# Side-chain replacements in a minibinder against a LexA repressor DNA-binding domain

The target is a LexA repressor DNA-binding domain-containing protein from a Bacillota bacterium.

Target sequence: MITQIQVKILKTIKTYIEKKGYSPSLDELKKEIPLKSKEDLNGQMKSLEKLGCIKKQQSLARSIIITDQGKSLLKLLSN

Starting binder: DNNLNLTDEQEEILQRNIKRIRELLKQGKIEEAERELEEIKREGIGPDPKFSSFLILVVQALIVMSEEENQ

Structure prediction before any mutation:
Amino acid sequence: MITQIQVKILKTIKTYIEKKGYSPSLDELKKEIPLKSKEDLNGQMKSLEKLGCIKKQQSLARSIIITDQGKSLLKLLSN
Amino acid sequence: DNNLNLTDEQEEILQRNIKRIRELLKQGKIEEAERELEEIKREGIGPDPKFSSFLILVVQALIVMSEEENQ
């Protein structure tokens, strides 16, 4: 089920895309998220993908998109 | 494409549950909020499994974010 750190990751991705107009890299996300390793971050990303909040293409940098479900979740949480 | 196209009925159900959960959390009734989440998981909401999964996701996210705020 979704966790506090997963909500933070989703918010961070959304904010990055809003500012830059493209997906963050995994390295850039790792700098913003208090996780031990990129492997741990990648595991959290897989969970978000299973929850339907993001899509990501394997082995393609900057391929993260937030789904309509992920956008709707964040909008509802901000109220 | 994971399009989330909610009907008017689904939107009403979503907002009603959000309001109820937020009321419980505001009163510090986290265990009751978790109990309502478990009932939603067990019973489901209507015939649309995508909507049911989304409602569960939203309610669970509300609960975990409330736990952080109460610290």

Every structure described here, and every gain, loss or lack of effect, is a computational estimate rather than a measurement.

## Mutant 1

The starting binder is the first template, the best design so far against which a mutant is compared. It receives D1→R, in a loop that forms a salt bridge with target K55, and L57→Y, where helix 3 rests against target I2, Q69 and L73.

Predicted affinity falls sharply, and the mutant cannot be placed reliably on the target. Arginine may repel K55, and tyrosine may be too bulky for the leucine's site.

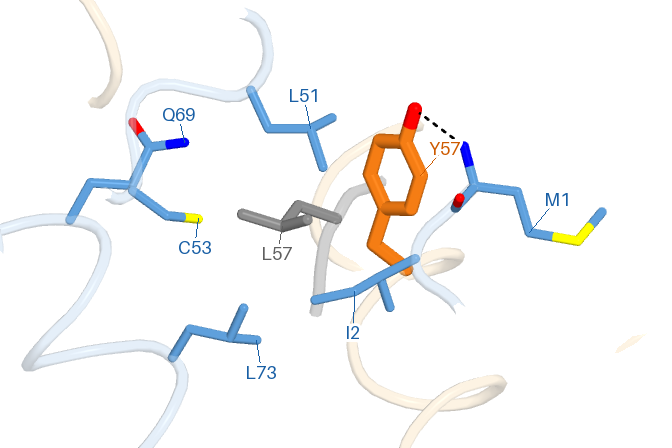
Binder L57→Y near target I2, Q69 and L73, with the old side chain gray, the new one orange and target residues blue. In every panel, a dashed line is a polar contact in that particular model; some don't hold up in repeat predictions, and the text doesn't count them.

## Mutant 2

Q60→K and E68→A both lie in helix 3, where Q60 touches target M1 and I2, and E68 touches target Q4.

This mutant outperforms the template in silico and takes its place. Both positions keep their partners, and binder L37 gains contact with target M1. Lysine's long carbon chain may suit these nonpolar residues, but neither replacement is isolated.

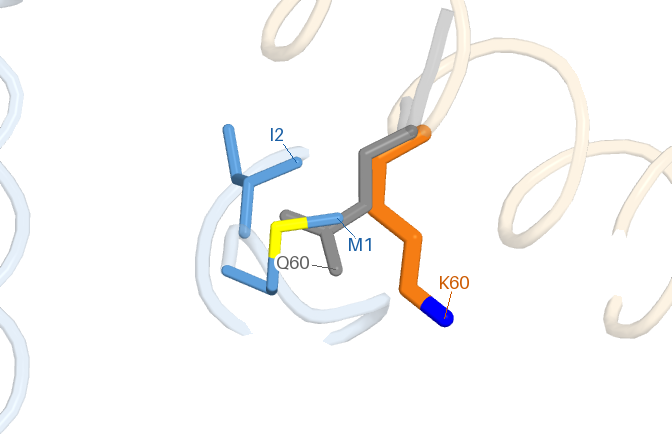
Binder Q60→K beside target M1 and I2.

## Mutant 3

The replacements are D1→S, L57→R, L62→M and V64→D. In the new template, D1 sits near the like-charged target D68. Along helix 3, L57 contacts target I2, C53, Q69 and L73, L62 meets target L77, and V64 meets target Q4.

The set is predicted to weaken binding greatly, leaving no dependable binding mode. Burying charge at 57 or 64 is a plausible cause, since charged groups give up water reluctantly.

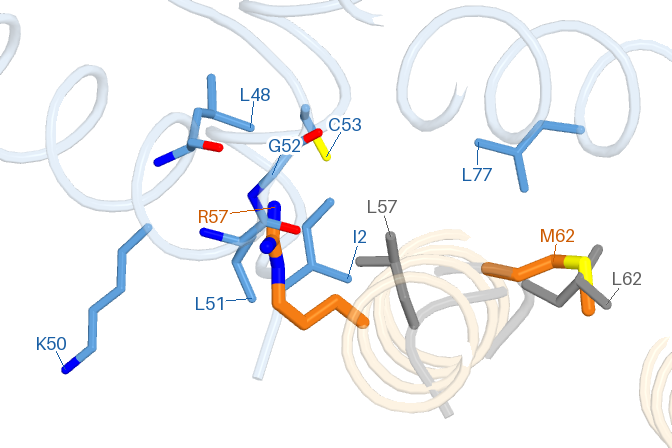
Binder L57→R and L62→M, overlaid on the earlier design's pose, near target I2, C53 and L77.

## Mutant 4

N3→F alters a loop residue that grazes target D68, while L57→G removes the side chain lying against target I2, C53, Q69 and L73.

The mutant scores far below the template, and its placement is uncertain. Glycine probably leaves a cavity and loosens helix 3, although the phenylalanine may contribute.

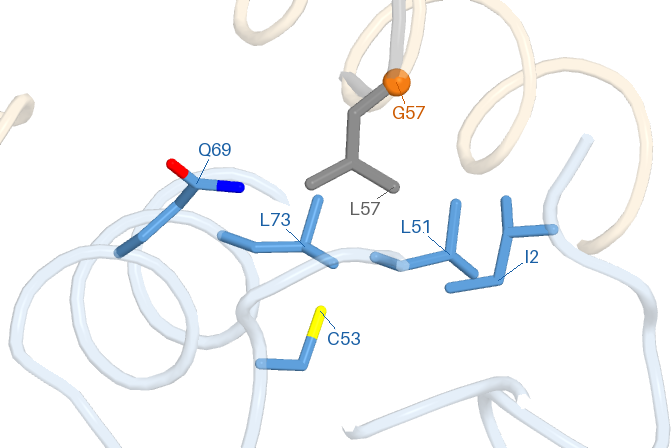
Binder L57→G, overlaid on the earlier design's pose, near target I2, C53, Q69 and L73.

## Mutant 5

D1→N removes the charge near target D68, and I18→V shortens a helix 1 residue touching target L76.

Predicted affinity is essentially unchanged, so the template stays. N1 brushes target K55. Binder V18 and F54 lose contact with target L76, but binder L14 gains it, which may compensate.

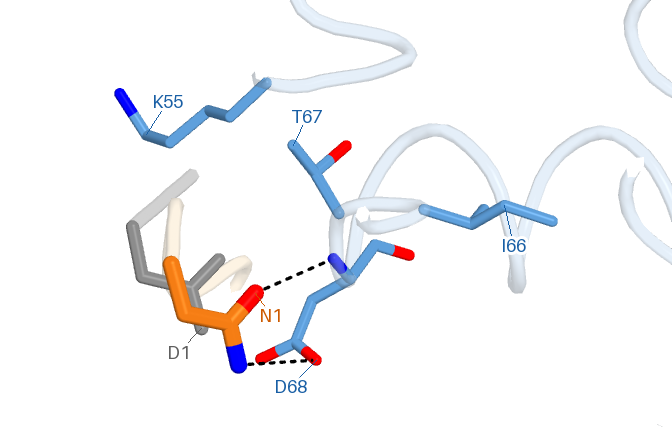
Binder D1→N near target K55 and D68.

## Mutant 6

This mutant combines R22→E, K41→R, V64→T and E67→D. R22, in helix 1, hydrogen-bonds to the backbone of target L76 and N79. K41, in helix 2, skims target M1, while V64 rests on target Q4 and E67 only grazes it.

These replacements are expected to reduce affinity severely, and no reliable complex emerges. Glutamate cannot donate arginine's hydrogen bonds, and threonine and aspartate are poor helix formers. Any of these could matter.

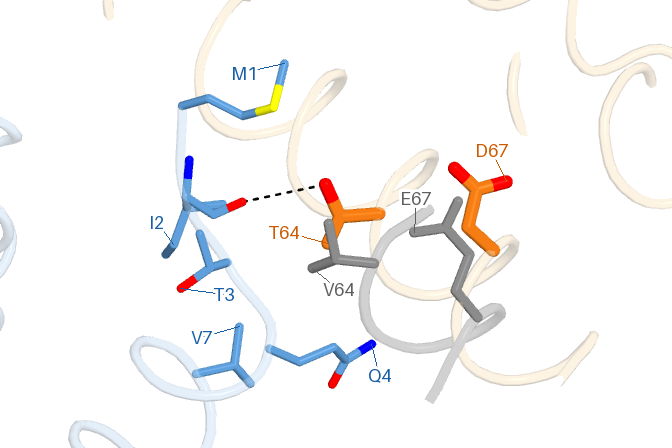
Binder V64→T and E67→D near target T3 and Q4.

## Mutant 7

F54→L replaces a helix 3 ring spanning target Q69, S72, L73 and L76. A68→E restores the original glutamate beside target Q4.

In silico, the mutant underperforms badly. L54 no longer reaches target Q69, E68 still touches target Q4, and binder L37 loses target M1. Binder L57 and M65 gain target L51 and L77, respectively, evidently without making up the difference. The smaller side chain at 54, the returning charge, or both may be responsible.

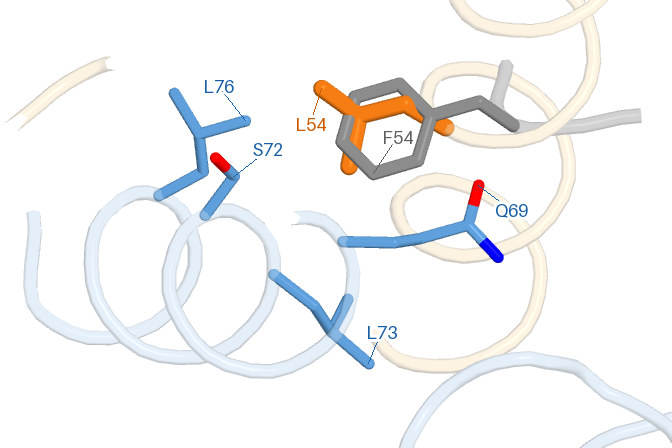
Binder F54→L against target Q69, S72, L73 and L76.

## Mutant 8

L57→K changes the leucine nestled among target I2, C53, Q69 and L73, and L62→A trims the one against target L77.

Predicted affinity drops steeply, with no trustworthy docking arrangement. The likely costs are a charge in a mostly nonpolar site and less cover for L77.

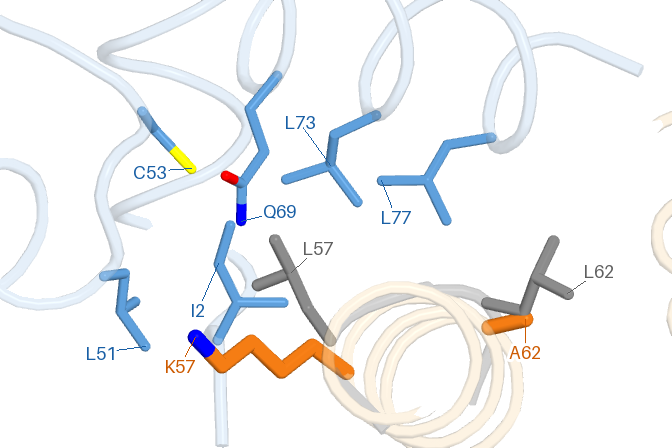
Binder L57→K and L62→A near target I2, C53, L73 and L77.

## Mutant 9

L4→I affects a loop residue touching target Q69. D8→P, in helix 1, affects one with no persistent target partner.

The mutant scores level with the template and is not kept. I4 still meets Q69, and P8 stays off the interface. Proline is probably tolerated because it sits near the start of the helix.

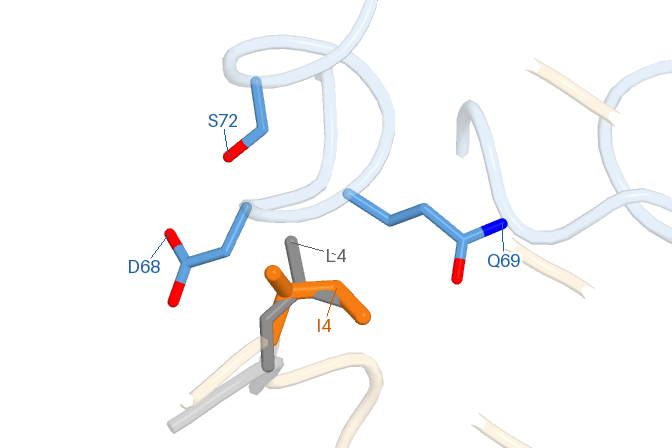
Binder L4→I beside target D68, Q69 and S72.

## Mutant 10

Here D1→S and L62→M accompany Q15→M and E23→S in helix 1. D1 lies near target D68, L62 contacts target L77, Q15 brushes target L76, and E23 has no stable partner.

The combination is predicted to strengthen binding and becomes the template. S1 grazes target K75, while M15 and M62 keep their predecessors' contacts. Binder L4 adds target D68 and S72, and binder L14 adds target L76. Relieving repulsion may let the loop settle, but mutant 5 also removed that charge without benefit, so the credit stays with the group.

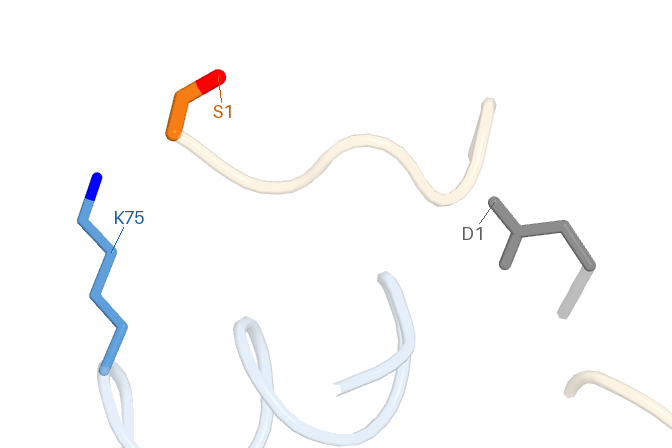
Binder D1→S near target K75, with the old binder overlaid on the new pose.

## Mutant 11

K41→M replaces the helix 2 lysine that skims target M1. S52→G alters a helix 3 residue with no lasting target contact.

The predicted effect is neutral, and the template stands. M41 sits more fully against M1, but binder L4 loses target D68 and binder L14 loses target L76. Glycine's flexibility may offset a gain at 41.

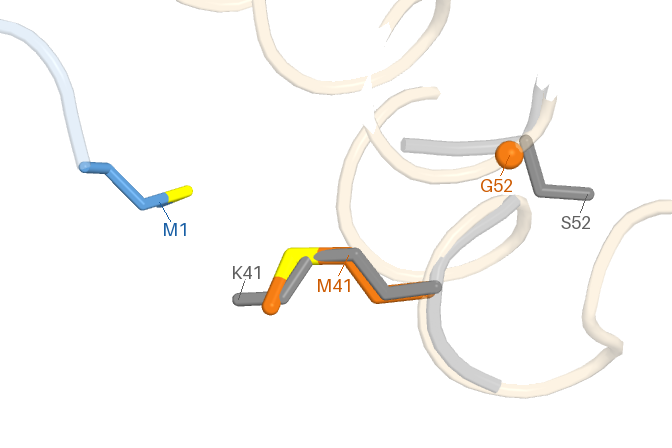
Binder K41→M and S52→G, shown with target M1.

## Mutant 12

The replacements are L37→F, F54→Y, V64→L and A68→G. L37, in helix 2, touches target M1. F54 covers target Q69, S72 and L76, V64 meets target T3 and Q4, and A68 also meets Q4.

The mutant scores far below the template and finds no convincing position on the target. The enlarged side chains may crowd a close fit, and glycine may fray helix 3.

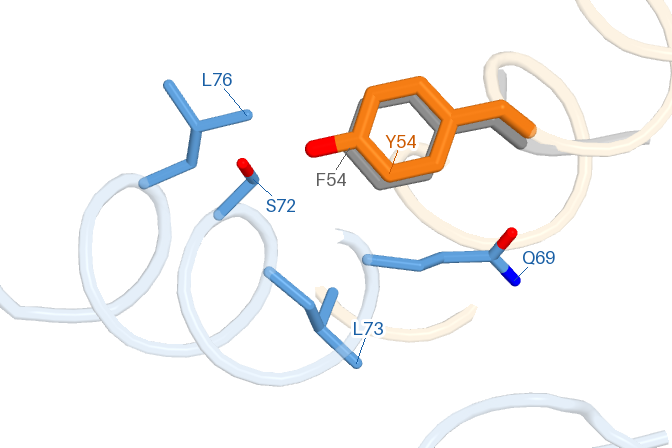
Binder F54→Y near target Q69, S72, L73 and L76.

## Mutant 13

K41→M, at the lysine lightly touching target M1, is now paired with E43→A, a helix 2 position without a steady target partner.

Predicted affinity rises, making this the template. M41 lies against M1, a natural nonpolar pairing, and A43 remains off the interface. Mutant 11 made the same contact without a gain, so the accompanying replacement seems to matter: alanine favors a helix, whereas glycine does not.

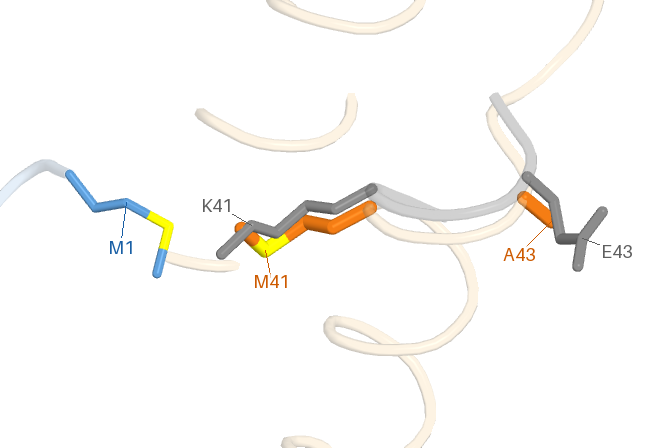
Binder K41→M and E43→A, shown with target M1.

## Mutant 14

K60→A, M62→Q and A68→M change helix 3, and Q71→R changes the final loop. K60 touches target M1 and I2, M62 touches target L77, and A68 touches target Q4, which Q71 only grazes.

The set is expected to reduce affinity markedly. A60 loses I2, Q62 scarcely reaches L77, M68 keeps Q4, and R71 drifts away. Binder M41 loses target M1, and binder R22 loses its hydrogen bond to target L76 and its close fit against N79. These losses apparently outweigh new binder contacts: V64 with target T3, M65 with target L77, and an E67 hydrogen bond to target Q4.

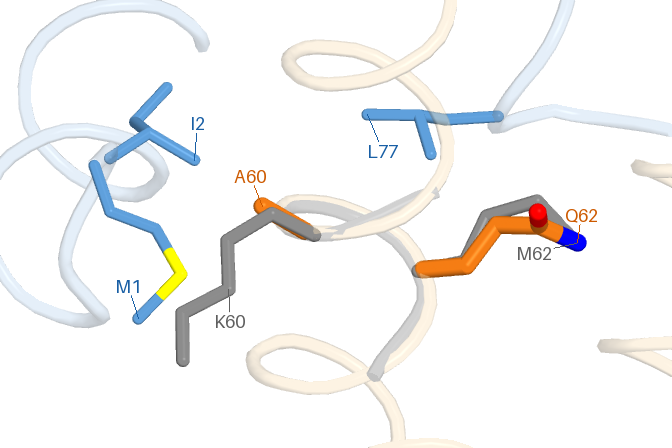
Binder K60→A and M62→Q near target M1, I2 and L77.

## Mutant 15

I18→F enlarges the residue against target L76, while L37→A shrinks one against target M1.

Binding is predicted to weaken drastically, and the complex cannot be modelled with confidence. Crowding at 18 or a gap at 37 could disturb the interface or the binder's own fold.

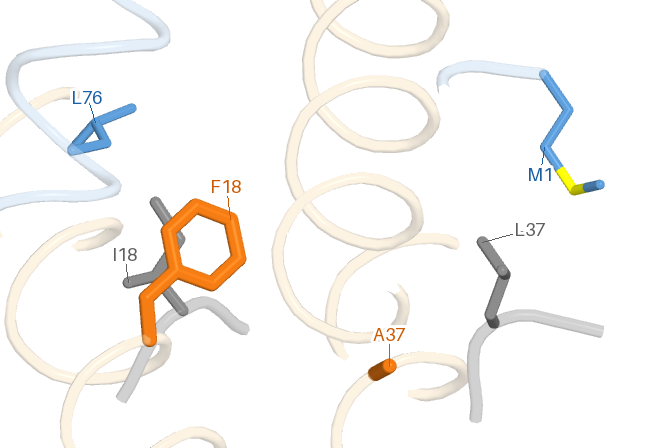
Binder I18→F and L37→A near target L76 and M1.

## Mutant 16

This mutant carries L4→I, R20→K, E31→D and V64→R. L4 touches target D68, Q69 and S72, and V64 touches target Q4. R20 in helix 1 and E31 in helix 2 lack steady target partners.

It underperforms heavily in silico, with no well-defined binding mode. L4→I was tolerated in an earlier template, so suspicion falls mainly on the long, charged arginine at 64.

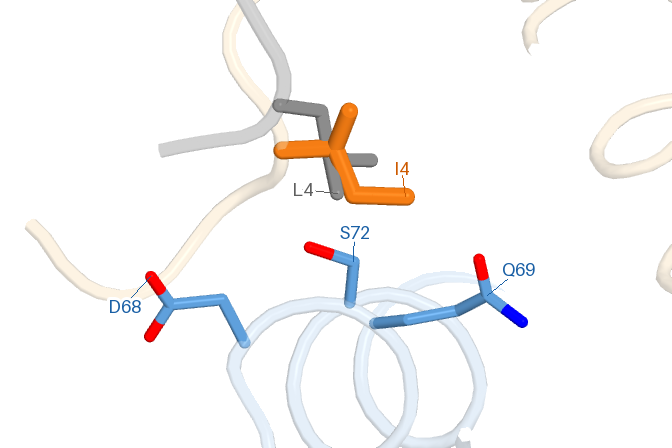
Binder L4→I beside target D68, Q69 and S72.

## What the predictions favor

Mutant 13 is the best design overall, scoring far above the start with a confidently modelled interface. It carries D1→S, Q15→M, E23→S, K41→M, E43→A, Q60→K, L62→M and E68→A.

Final binder: SNNLNLTDEQEEILMRNIKRIRSLLKQGKIEEAERELEEIMRAGIGPDPKFSSFLILVVKAMIVMSEAENQ

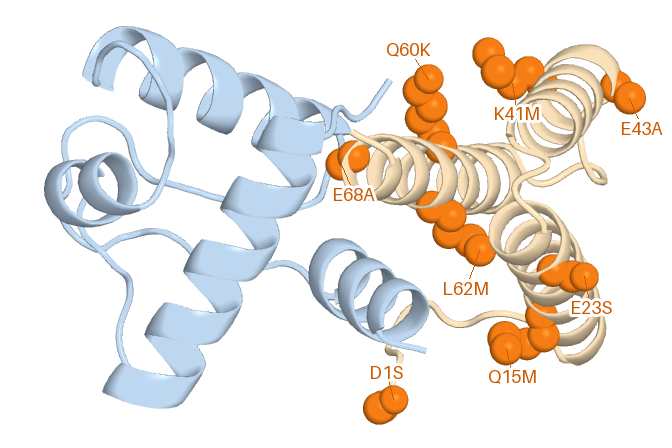
The final complex, with the target pale blue, the binder pale orange and side chains that differ from the start as orange spheres.

The predictions favor a largely nonpolar helix 3 laid across the target's N-terminus and last helix. Binder L57 fits among target I2, C53, Q69 and L73, and the F54 ring covers target Q69, S72 and L76. Binder V58, A61, M65 and leucine or methionine at 62 complete this face against target L73, L76, L77 and V7. Small V64 and A68 suit target Q4.

Around this center, target M1 is best served by long carbon chains, supplied by binder L37, M41 and K60. Binder L14 and I18 flank target L76, though valine is tolerated at 18. Binder R22 donates hydrogen bonds to the target backbone at L76 and N79, and binder L4 covers target D68, Q69 and S72.

Every mutant altering binder F54, L57 or V64 has much lower predicted affinity, although each carries other replacements too. The safest reading is to keep those residues and R22, and to avoid buried charges, oversized side chains and glycine along the contact face.